Designing a nanobody against a bacterial MerR-type domain

The target is a HTH merR-type domain-containing protein from Desulfobacterales, a member of a family of DNA-binding regulators. The chosen site poses a mixed chemical problem. Its helices offer a greasy patch built around F14, L49 and L52, but that patch is ringed by charge: D10, E53, E64 and E78 are acidic, while K13 and K74 are basic. Beside it lies a loop near the start of the chain, with M1, I3, Q4 and Y6. A binder must cover the greasy part, answer the charges, and do something useful with the loop.

Target sequence: MNIQDYSIGDTAKFSGASMKQIRNWEAKGYIPTADRVVSGDRSYRRFNLKQLELITSIKNLLDEGYTLPAAAEKAASEMR

The binder is a nanobody, a single antibody domain that makes contact mainly through three loops, CDR1, CDR2 and CDR3. Residues are numbered sequentially along each chain as shown.

Starting binder sequence: QVQLVESGGGVVQPGRSLRLSCAASGSNYVLLSEGWYRQAPGKQRELVASIDYFGRSTNYADSVKGRFTISRDNSKNTMYLQMNSLKPEDTAVYYCYARYLRRGRGALASSVDYWGQGTQVTVSS

This is the structural model for those sequences.
Amino acid sequence: MNIQDYSIGDTAKFSGASMKQIRNWEAKGYIPTADRVVSGDRSYRRFNLKQLELITSIKNLLDEGYTLPAAAEKAASEMR
Amino acid sequence: QVQLVESGGGVVQPGRSLRLSCAASGSNYVLLSEGWYRQAPGKQRELVASIDYFGRSTNYADSVKGRFTISRDNSKNTMYLQMNSLKPEDTAVYYCYARYLRRGRGALASSVDYWGQGTQVTVSS
């Protein structure tokens, strides 16, 4: 389980964040750059359980009224 | 909190079938995966069957493929293991297992694992 790679779609479903949010957070550096897996001509983001926990924590904090920078910092500090 | 309660174990002759149930207490946690492990006397606990909802996969130990089927009834919050063509080698204590993502209000998310107390399955001639 701890080495499984999960799709961005599944990560969005289980975290409650949208795929657009997850892509934006990655692009802004609020979450680590996801690994990529190549299948045919396409490259897919892959997430692990720790990334799911982080993304879900950010989403929960946003729902509680934190700003995105504050939510990301608080969630990341709990993981370290 | 989540509690898992197994039922359906017993003593059966080889070739017969049993159906194990694992009822979970209600919760607002998100179910990531669940499954069955077994432990025979003097052996390490081993995976029998699992469903990974996050990864959309179902896994079976080689020794049970084609004979055992894992399933779920969401209306009863209950997981099942249908065990057909039972062999003496299937004798063990069977444990249900579940992994949840805890998503509380304001709380940071983390995965949590729960185990049942086990149910004995004995296959003897």

Every structure and every binding outcome described here came from a structure prediction model, not from an experiment.

In the starting model, V30 and L32 of CDR1 and F54 of CDR2 covered the greasy patch around the target's F14, and R56 of CDR2 formed a salt bridge with the target's D10. CDR3 ran along the helices: L101 lay against L52 and T56, L108 against A75 and E78, and the backbones of A107, A109 and S111 hydrogen-bonded to N60, S57 and E53. Each step below was compared with the best design so far, called the reference.

The first step combined three CDR3 substitutions, Y100V + G106S + S111V. If the binder underwent these changes, its complex with the target was predicted to form more readily, and the triple variant became the reference. S111 had touched the target's L49 and hydrogen-bonded to E53 through both side chain and backbone. V111 gave up the side-chain bond, kept the backbone one, and rested on both L49 and E53. A plausible reason is that an apolar valine suits the leucine better than a polar serine does. Position 100 had no steady contact before or after, and S106 only grazed L61 and K74. The three changes were not tested apart, so the gain belongs to the set.

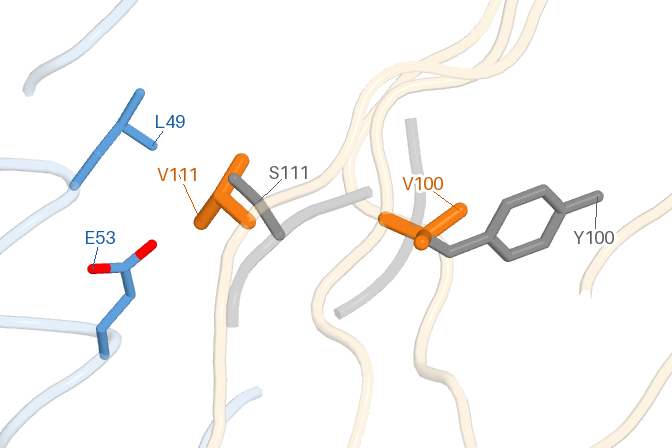
Close-up of S111V and Y100V with target residues L49 and E53; old side chains are gray, new ones orange and target residues blue. Throughout, dashed lines are the polar contacts of just the one model drawn; the description keeps to bonds found in a majority of the models.

The second step was S33D in CDR1 + N59L in CDR2. It was this double variant whose binding was assessed next, and that binding was predicted to be stronger than the reference's, so it was carried forward. D33 came only loosely near the target's I3 and Y6, and L59 lost the contact N59 had made with M1. The clearer change was at the binder's R99, whose side chain now hydrogen-bonded to the backbone of I3 and to Y6. Those new polar contacts may account for the gain, though which substitution brought them about is unknown.

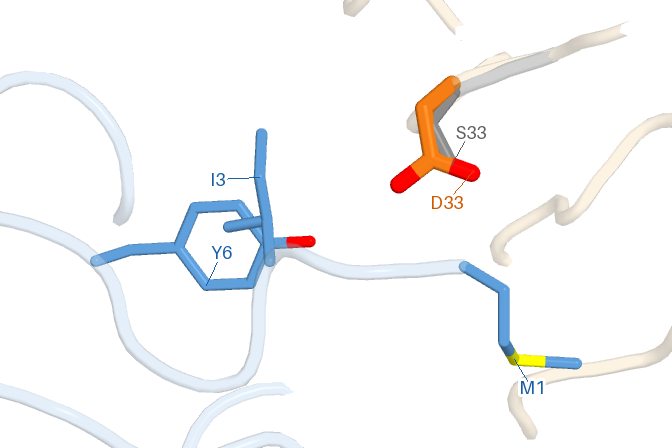
Close-up of S33D with target residues M1, I3 and Y6.

The third step was L59N + L108P + V111S. On the matter of this trio, predicted binding suffered badly, and the reference stayed in place. The model gave no dependable placement for the variant, so its new contacts cannot be read. In the reference, L108 lay against the target's A75 and E78, and V111 against E53. Proline is smaller and more rigid than leucine, which may have cost the L108 contact, but the three changes cannot be separated.

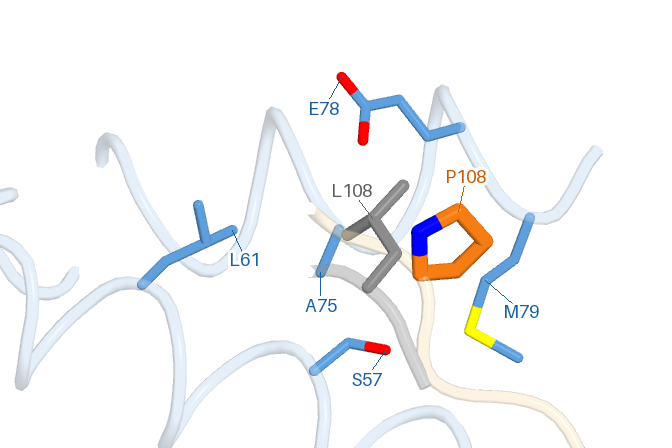
Close-up of L108P with target residues S57, L61, A75, E78 and M79.

The fourth step was D52S + L59P in CDR2, with R103Y in CDR3. If the binder underwent these changes, its complex was predicted to form far less readily, so the reference was kept. R103 had touched the target's N60 and formed a salt bridge with E64; Y103 only grazed N60. A neutral tyrosine cannot replace a charge pair, which probably hurt. R99 also lost its hydrogen bonds to I3 and Y6, so R103Y need not be the whole story.

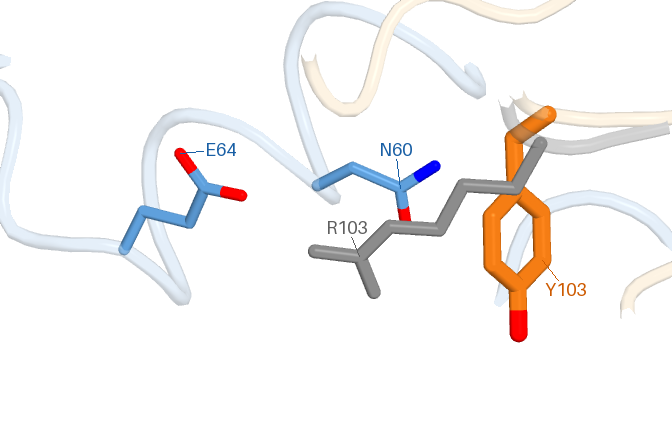
Close-up of R103Y with target residues N60 and E64.

The fifth step was a single substitution, V111F. It was this variant whose binding was assessed, and that binding was predicted to be far weaker than the reference's; the design was set aside. V111 had rested on the target's E53 and hydrogen-bonded to it through its backbone. With phenylalanine there, no reliable placement emerged. Since nothing else had changed, the loss belongs to this position, and the likeliest reason is size: the aromatic ring is much larger than valine's side chain.

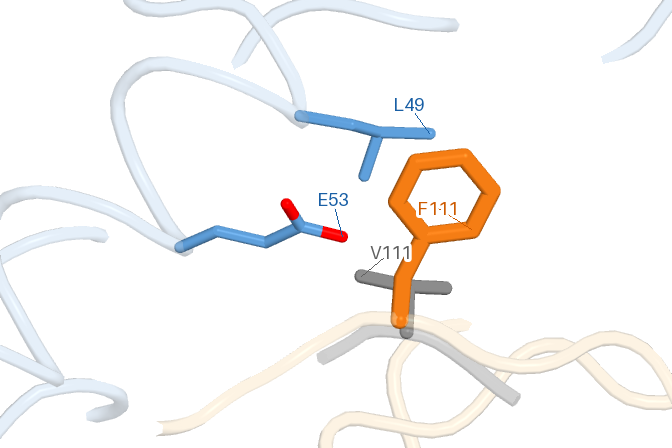
Close-up of V111F with target residues L49 and E53.

The sixth step was V30L + L31R in CDR1, with R103N in CDR3. On the matter of this set, predicted binding suffered severely, and the reference did not change. L30 still lay against the target's F14, and R31 stayed at its edge much as L31 had. N103 formed a hydrogen bond to N60 but lost the salt bridge with E64. Asparagine is neutral, so it could not answer the glutamate's charge, a likely part of the loss.

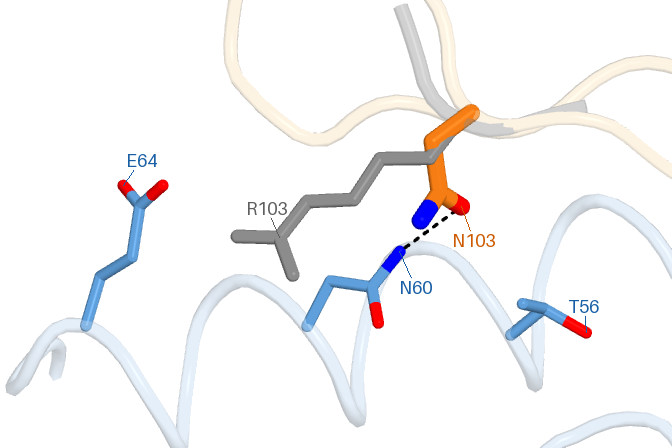
Close-up of R103N with target residues T56, N60 and E64.

The seventh step paired Y97V with L108P, both in CDR3. If the binder underwent this pair of changes, its complex was predicted to form far less readily, and the reference stood. V97 gained a contact with the target's M1 that Y97 had lacked. P108 kept its contact with E78 but lost A75. Further along the loop, R103 gave up N60 and its salt bridge with E64 for S15 and T56, and A107 lost its backbone hydrogen bond to N60. Proline's rigidity may have shifted the loop, though Y97V could have contributed.

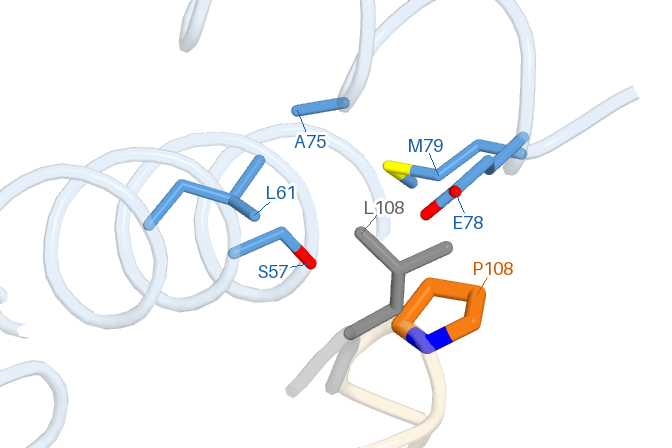
Close-up of L108P with target residues S57, L61, A75, E78 and M79.

The eighth step was A107G + V111S. It was this pair whose binding was assessed, and that binding was predicted to be far weaker than the reference's, so the pair was dropped. G107 kept the backbone hydrogen bond to the target's N60 but lost the side-chain contact, as expected of a residue with no side chain. S111 recovered its hydrogen bonds to E53 and its contact with L49. Elsewhere, R99 lost Y6 and L101 lost F14. These modest changes do not fully explain so large a drop.

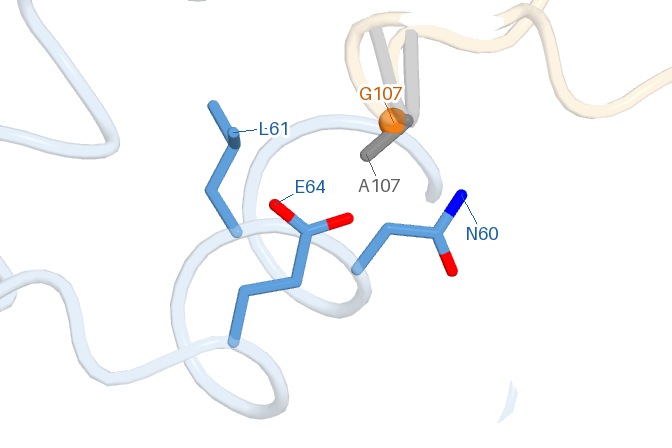
Close-up of A107G with target residues N60, L61 and E64.

The ninth step was R56W alone, in CDR2. On the matter of R56W, predicted binding suffered greatly, and the reference remained. R56 had held a salt bridge with the target's D10; W56 merely skimmed D10 and K13. Tryptophan is large but uncharged, so the probable reason is the lost charge pairing.

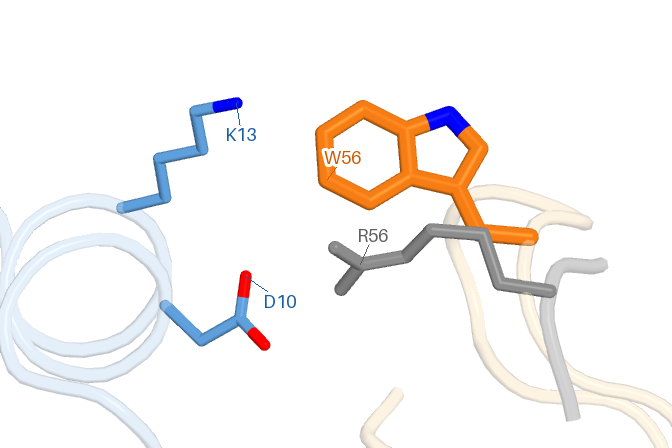
Close-up of R56W with target residues D10 and K13.

The tenth step was L32I in CDR1 + R99F and A107N in CDR3. If the binder underwent these changes, its complex was predicted to form far less readily, and the reference was retained. I32 kept F14 but exchanged L52 for Y6. F99 lost the hydrogen bonds to I3 and Y6 and lay against L49 instead. N107 kept its backbone bond to N60, with its side chain now against E64. Phenylalanine cannot make arginine's polar contacts, which may be the main cost, but the set was not taken apart.

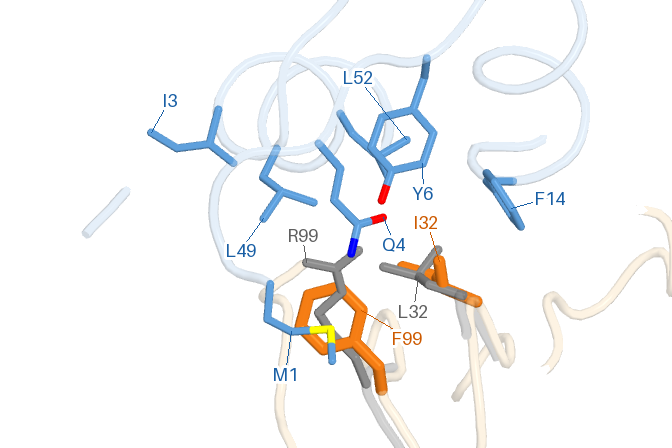
Close-up of R99F and L32I with target residues M1, I3, Q4, Y6, F14, L49 and L52.

The eleventh step was Y53G alone, in CDR2. It was this variant whose binding was assessed, and that binding was predicted to be stronger than the reference's, so Y53G was carried forward. Neither Y53 nor G53 had a steady contact with the target. The one gain was a hydrogen bond from the side chain of Y97 to the backbone of M1. Removing a bulky side chain may have eased the fit nearby, but the contacts explain this result only in part.

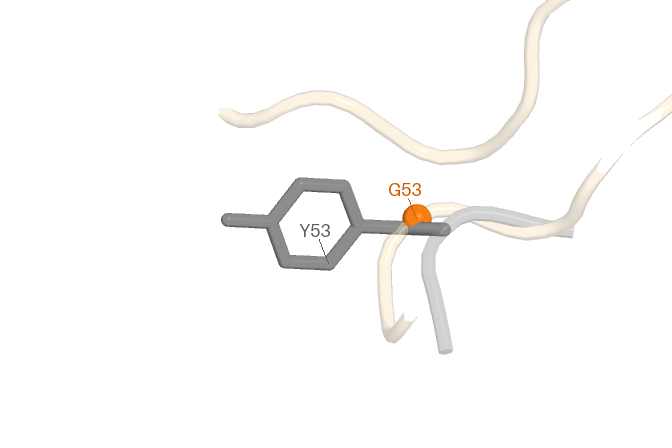
Close-up of Y53G, with no target residue close enough to be drawn.

The twelfth step was D33W + I51Y + D52R. On the matter of this trio, predicted binding suffered heavily, and the reference was unchanged. D33 had lain against the target's M1, with I51 and D52 at its fringe. The variant had no trustworthy placement. Three larger side chains so close together probably crowded the M1 region, though none can be blamed singly.

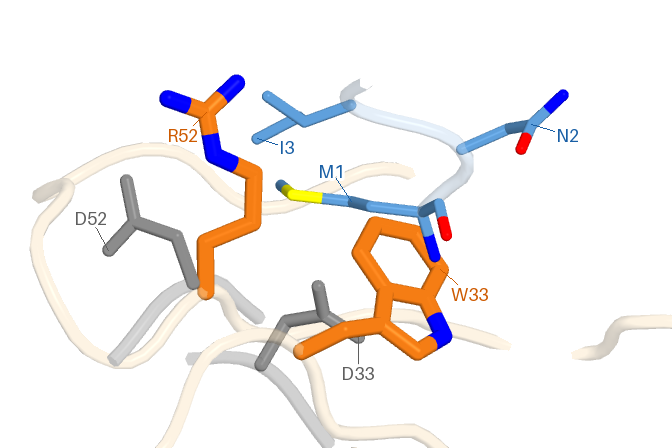
Close-up of D52R and D33W, the variant laid onto the earlier design's pose, with target residues M1, N2 and I3.

The thirteenth step was L31E + R99P + L101I. If the binder underwent these changes, its complex was predicted to form far less readily, and the reference held. L31 had only brushed F14, but R99 had hydrogen-bonded to I3 and Y6, and L101 had touched F14, L52, E53 and T56. The model could not place the variant dependably. Proline has no side chain able to replace arginine's hydrogen bonds, a likely contributor.

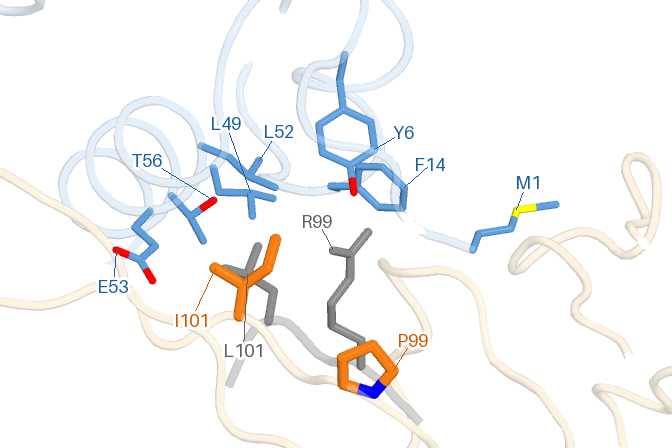
Close-up of L101I and R99P, the variant laid onto the earlier design's pose, with target residues M1, Y6, F14, L49, L52, E53 and T56.

The fourteenth step was D52E + F54Y in CDR2, with L108G in CDR3. It was this variant whose binding was assessed, and that binding was predicted to be far weaker than the reference's; it went no further. D52 had sat at the edge of M1, F54 against D10, K13 and F14, and L108 against A75 and E78. Again no firm placement resulted. Glycine has no side chain to offer A75 and E78, which may have mattered most, but the other two changes remain suspects.

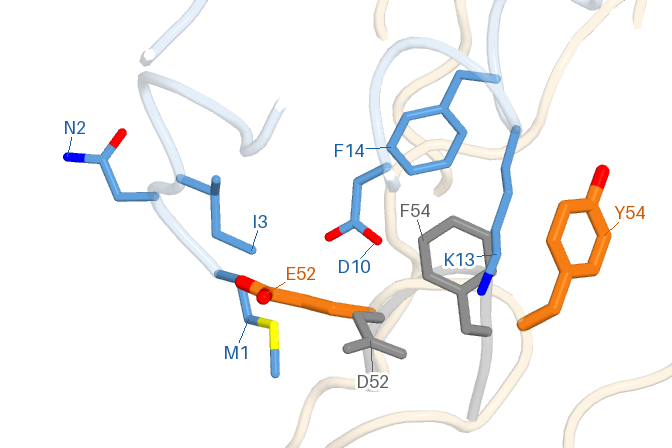
Close-up of F54Y and D52E, the variant laid onto the earlier design's pose, with target residues M1, N2, I3, D10, K13 and F14.

The fifteenth step was L32A + A107L + A109L. On the matter of this trio, predicted binding suffered markedly, and the reference stayed. L32 had covered F14 and L52, A107 had touched N60 and L61, and A109 had lain against T56 while its backbone bonded to S57. No dependable placement was found. Two leucines in place of small alanines probably crowded the helix, while L32A removed greasy cover; the shares are unknown.

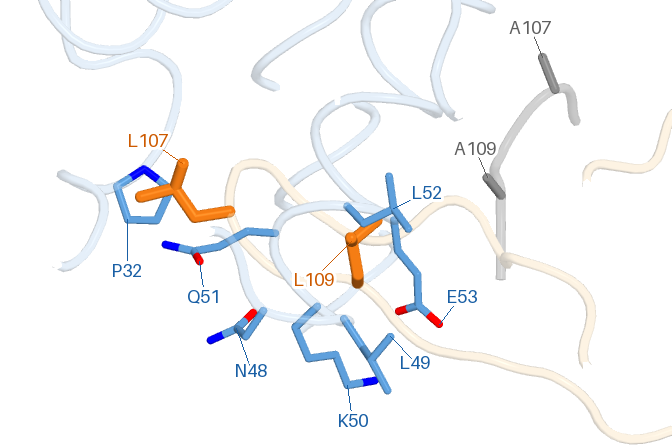
Close-up of A107L and A109L, the variant laid onto the earlier design's pose, with target residues P32, N48, L49, K50, Q51, L52 and E53.

The sixteenth step was D52S alone. If the binder underwent D52S, its complex was predicted to form far less readily, and the reference was kept. D52 had only skimmed M1, and S52 had no steady contact. Yet S50 and Y97 lost their contacts with M1, and F54 lost D10, while D33 gained a hydrogen bond to Y6. The loss of a negative charge may have disturbed this neighborhood, but the direct contacts of D52 do not explain the size of the effect.

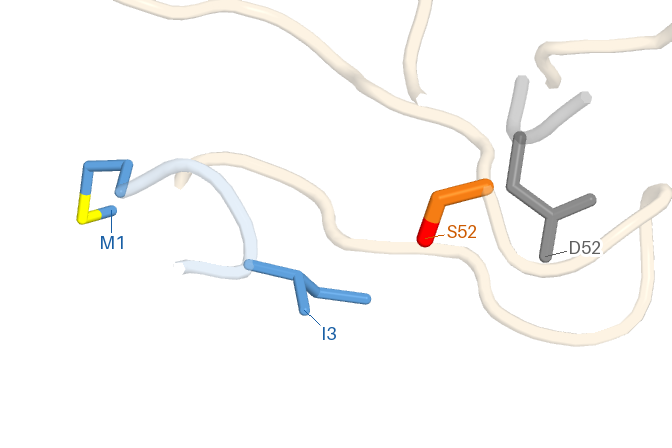
Close-up of D52S with target residues M1 and I3.

The best design overall was therefore the one from the eleventh step, carrying Y100V + G106S + S111V + S33D + N59L + Y53G. Its binding was predicted to be far stronger than the starting design's.

Final binder sequence: QVQLVESGGGVVQPGRSLRLSCAASGSNYVLLDEGWYRQAPGKQRELVASIDGFGRSTLYADSVKGRFTISRDNSKNTMYLQMNSLKPEDTAVYYCYARVLRRGRSALASVVDYWGQGTQVTVSS

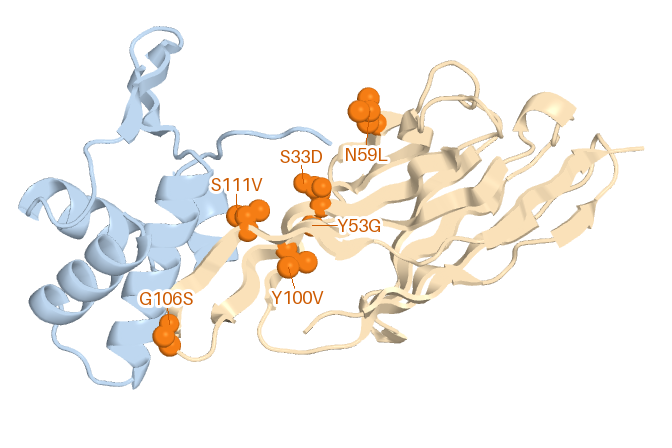
The whole final complex, with the target pale blue, the binder pale orange, and the side chains that differ from the start shown as orange spheres.

What, then, does this target want from a binder? The predictions favor greasy side chains over the patch around F14 and L52: V30, L32, F54 and L101 fill that role, although changes there were only tried in company. They favor arginine facing the acidic residues. R56 opposite D10 has the clearest support, because R56W failed alone; R103 opposite E64 failed as both tyrosine and asparagine, each time in a set. R99 appears useful for its hydrogen bonds to I3 and Y6, with the same caution. At position 111 a modest apolar side chain is favored: phenylalanine alone was predicted to be far worse, while the case against serine rests on combinations. Small residues at 107 and 109 and leucine at 108 are sensible to keep, again without isolated proof. D52 is worth keeping even though it hardly touches the target, and glycine is favored over tyrosine at 53. What to avoid, on these predictions, is trading an arginine for a neutral residue, putting an aromatic ring at 111, and judging a position by its direct contacts alone.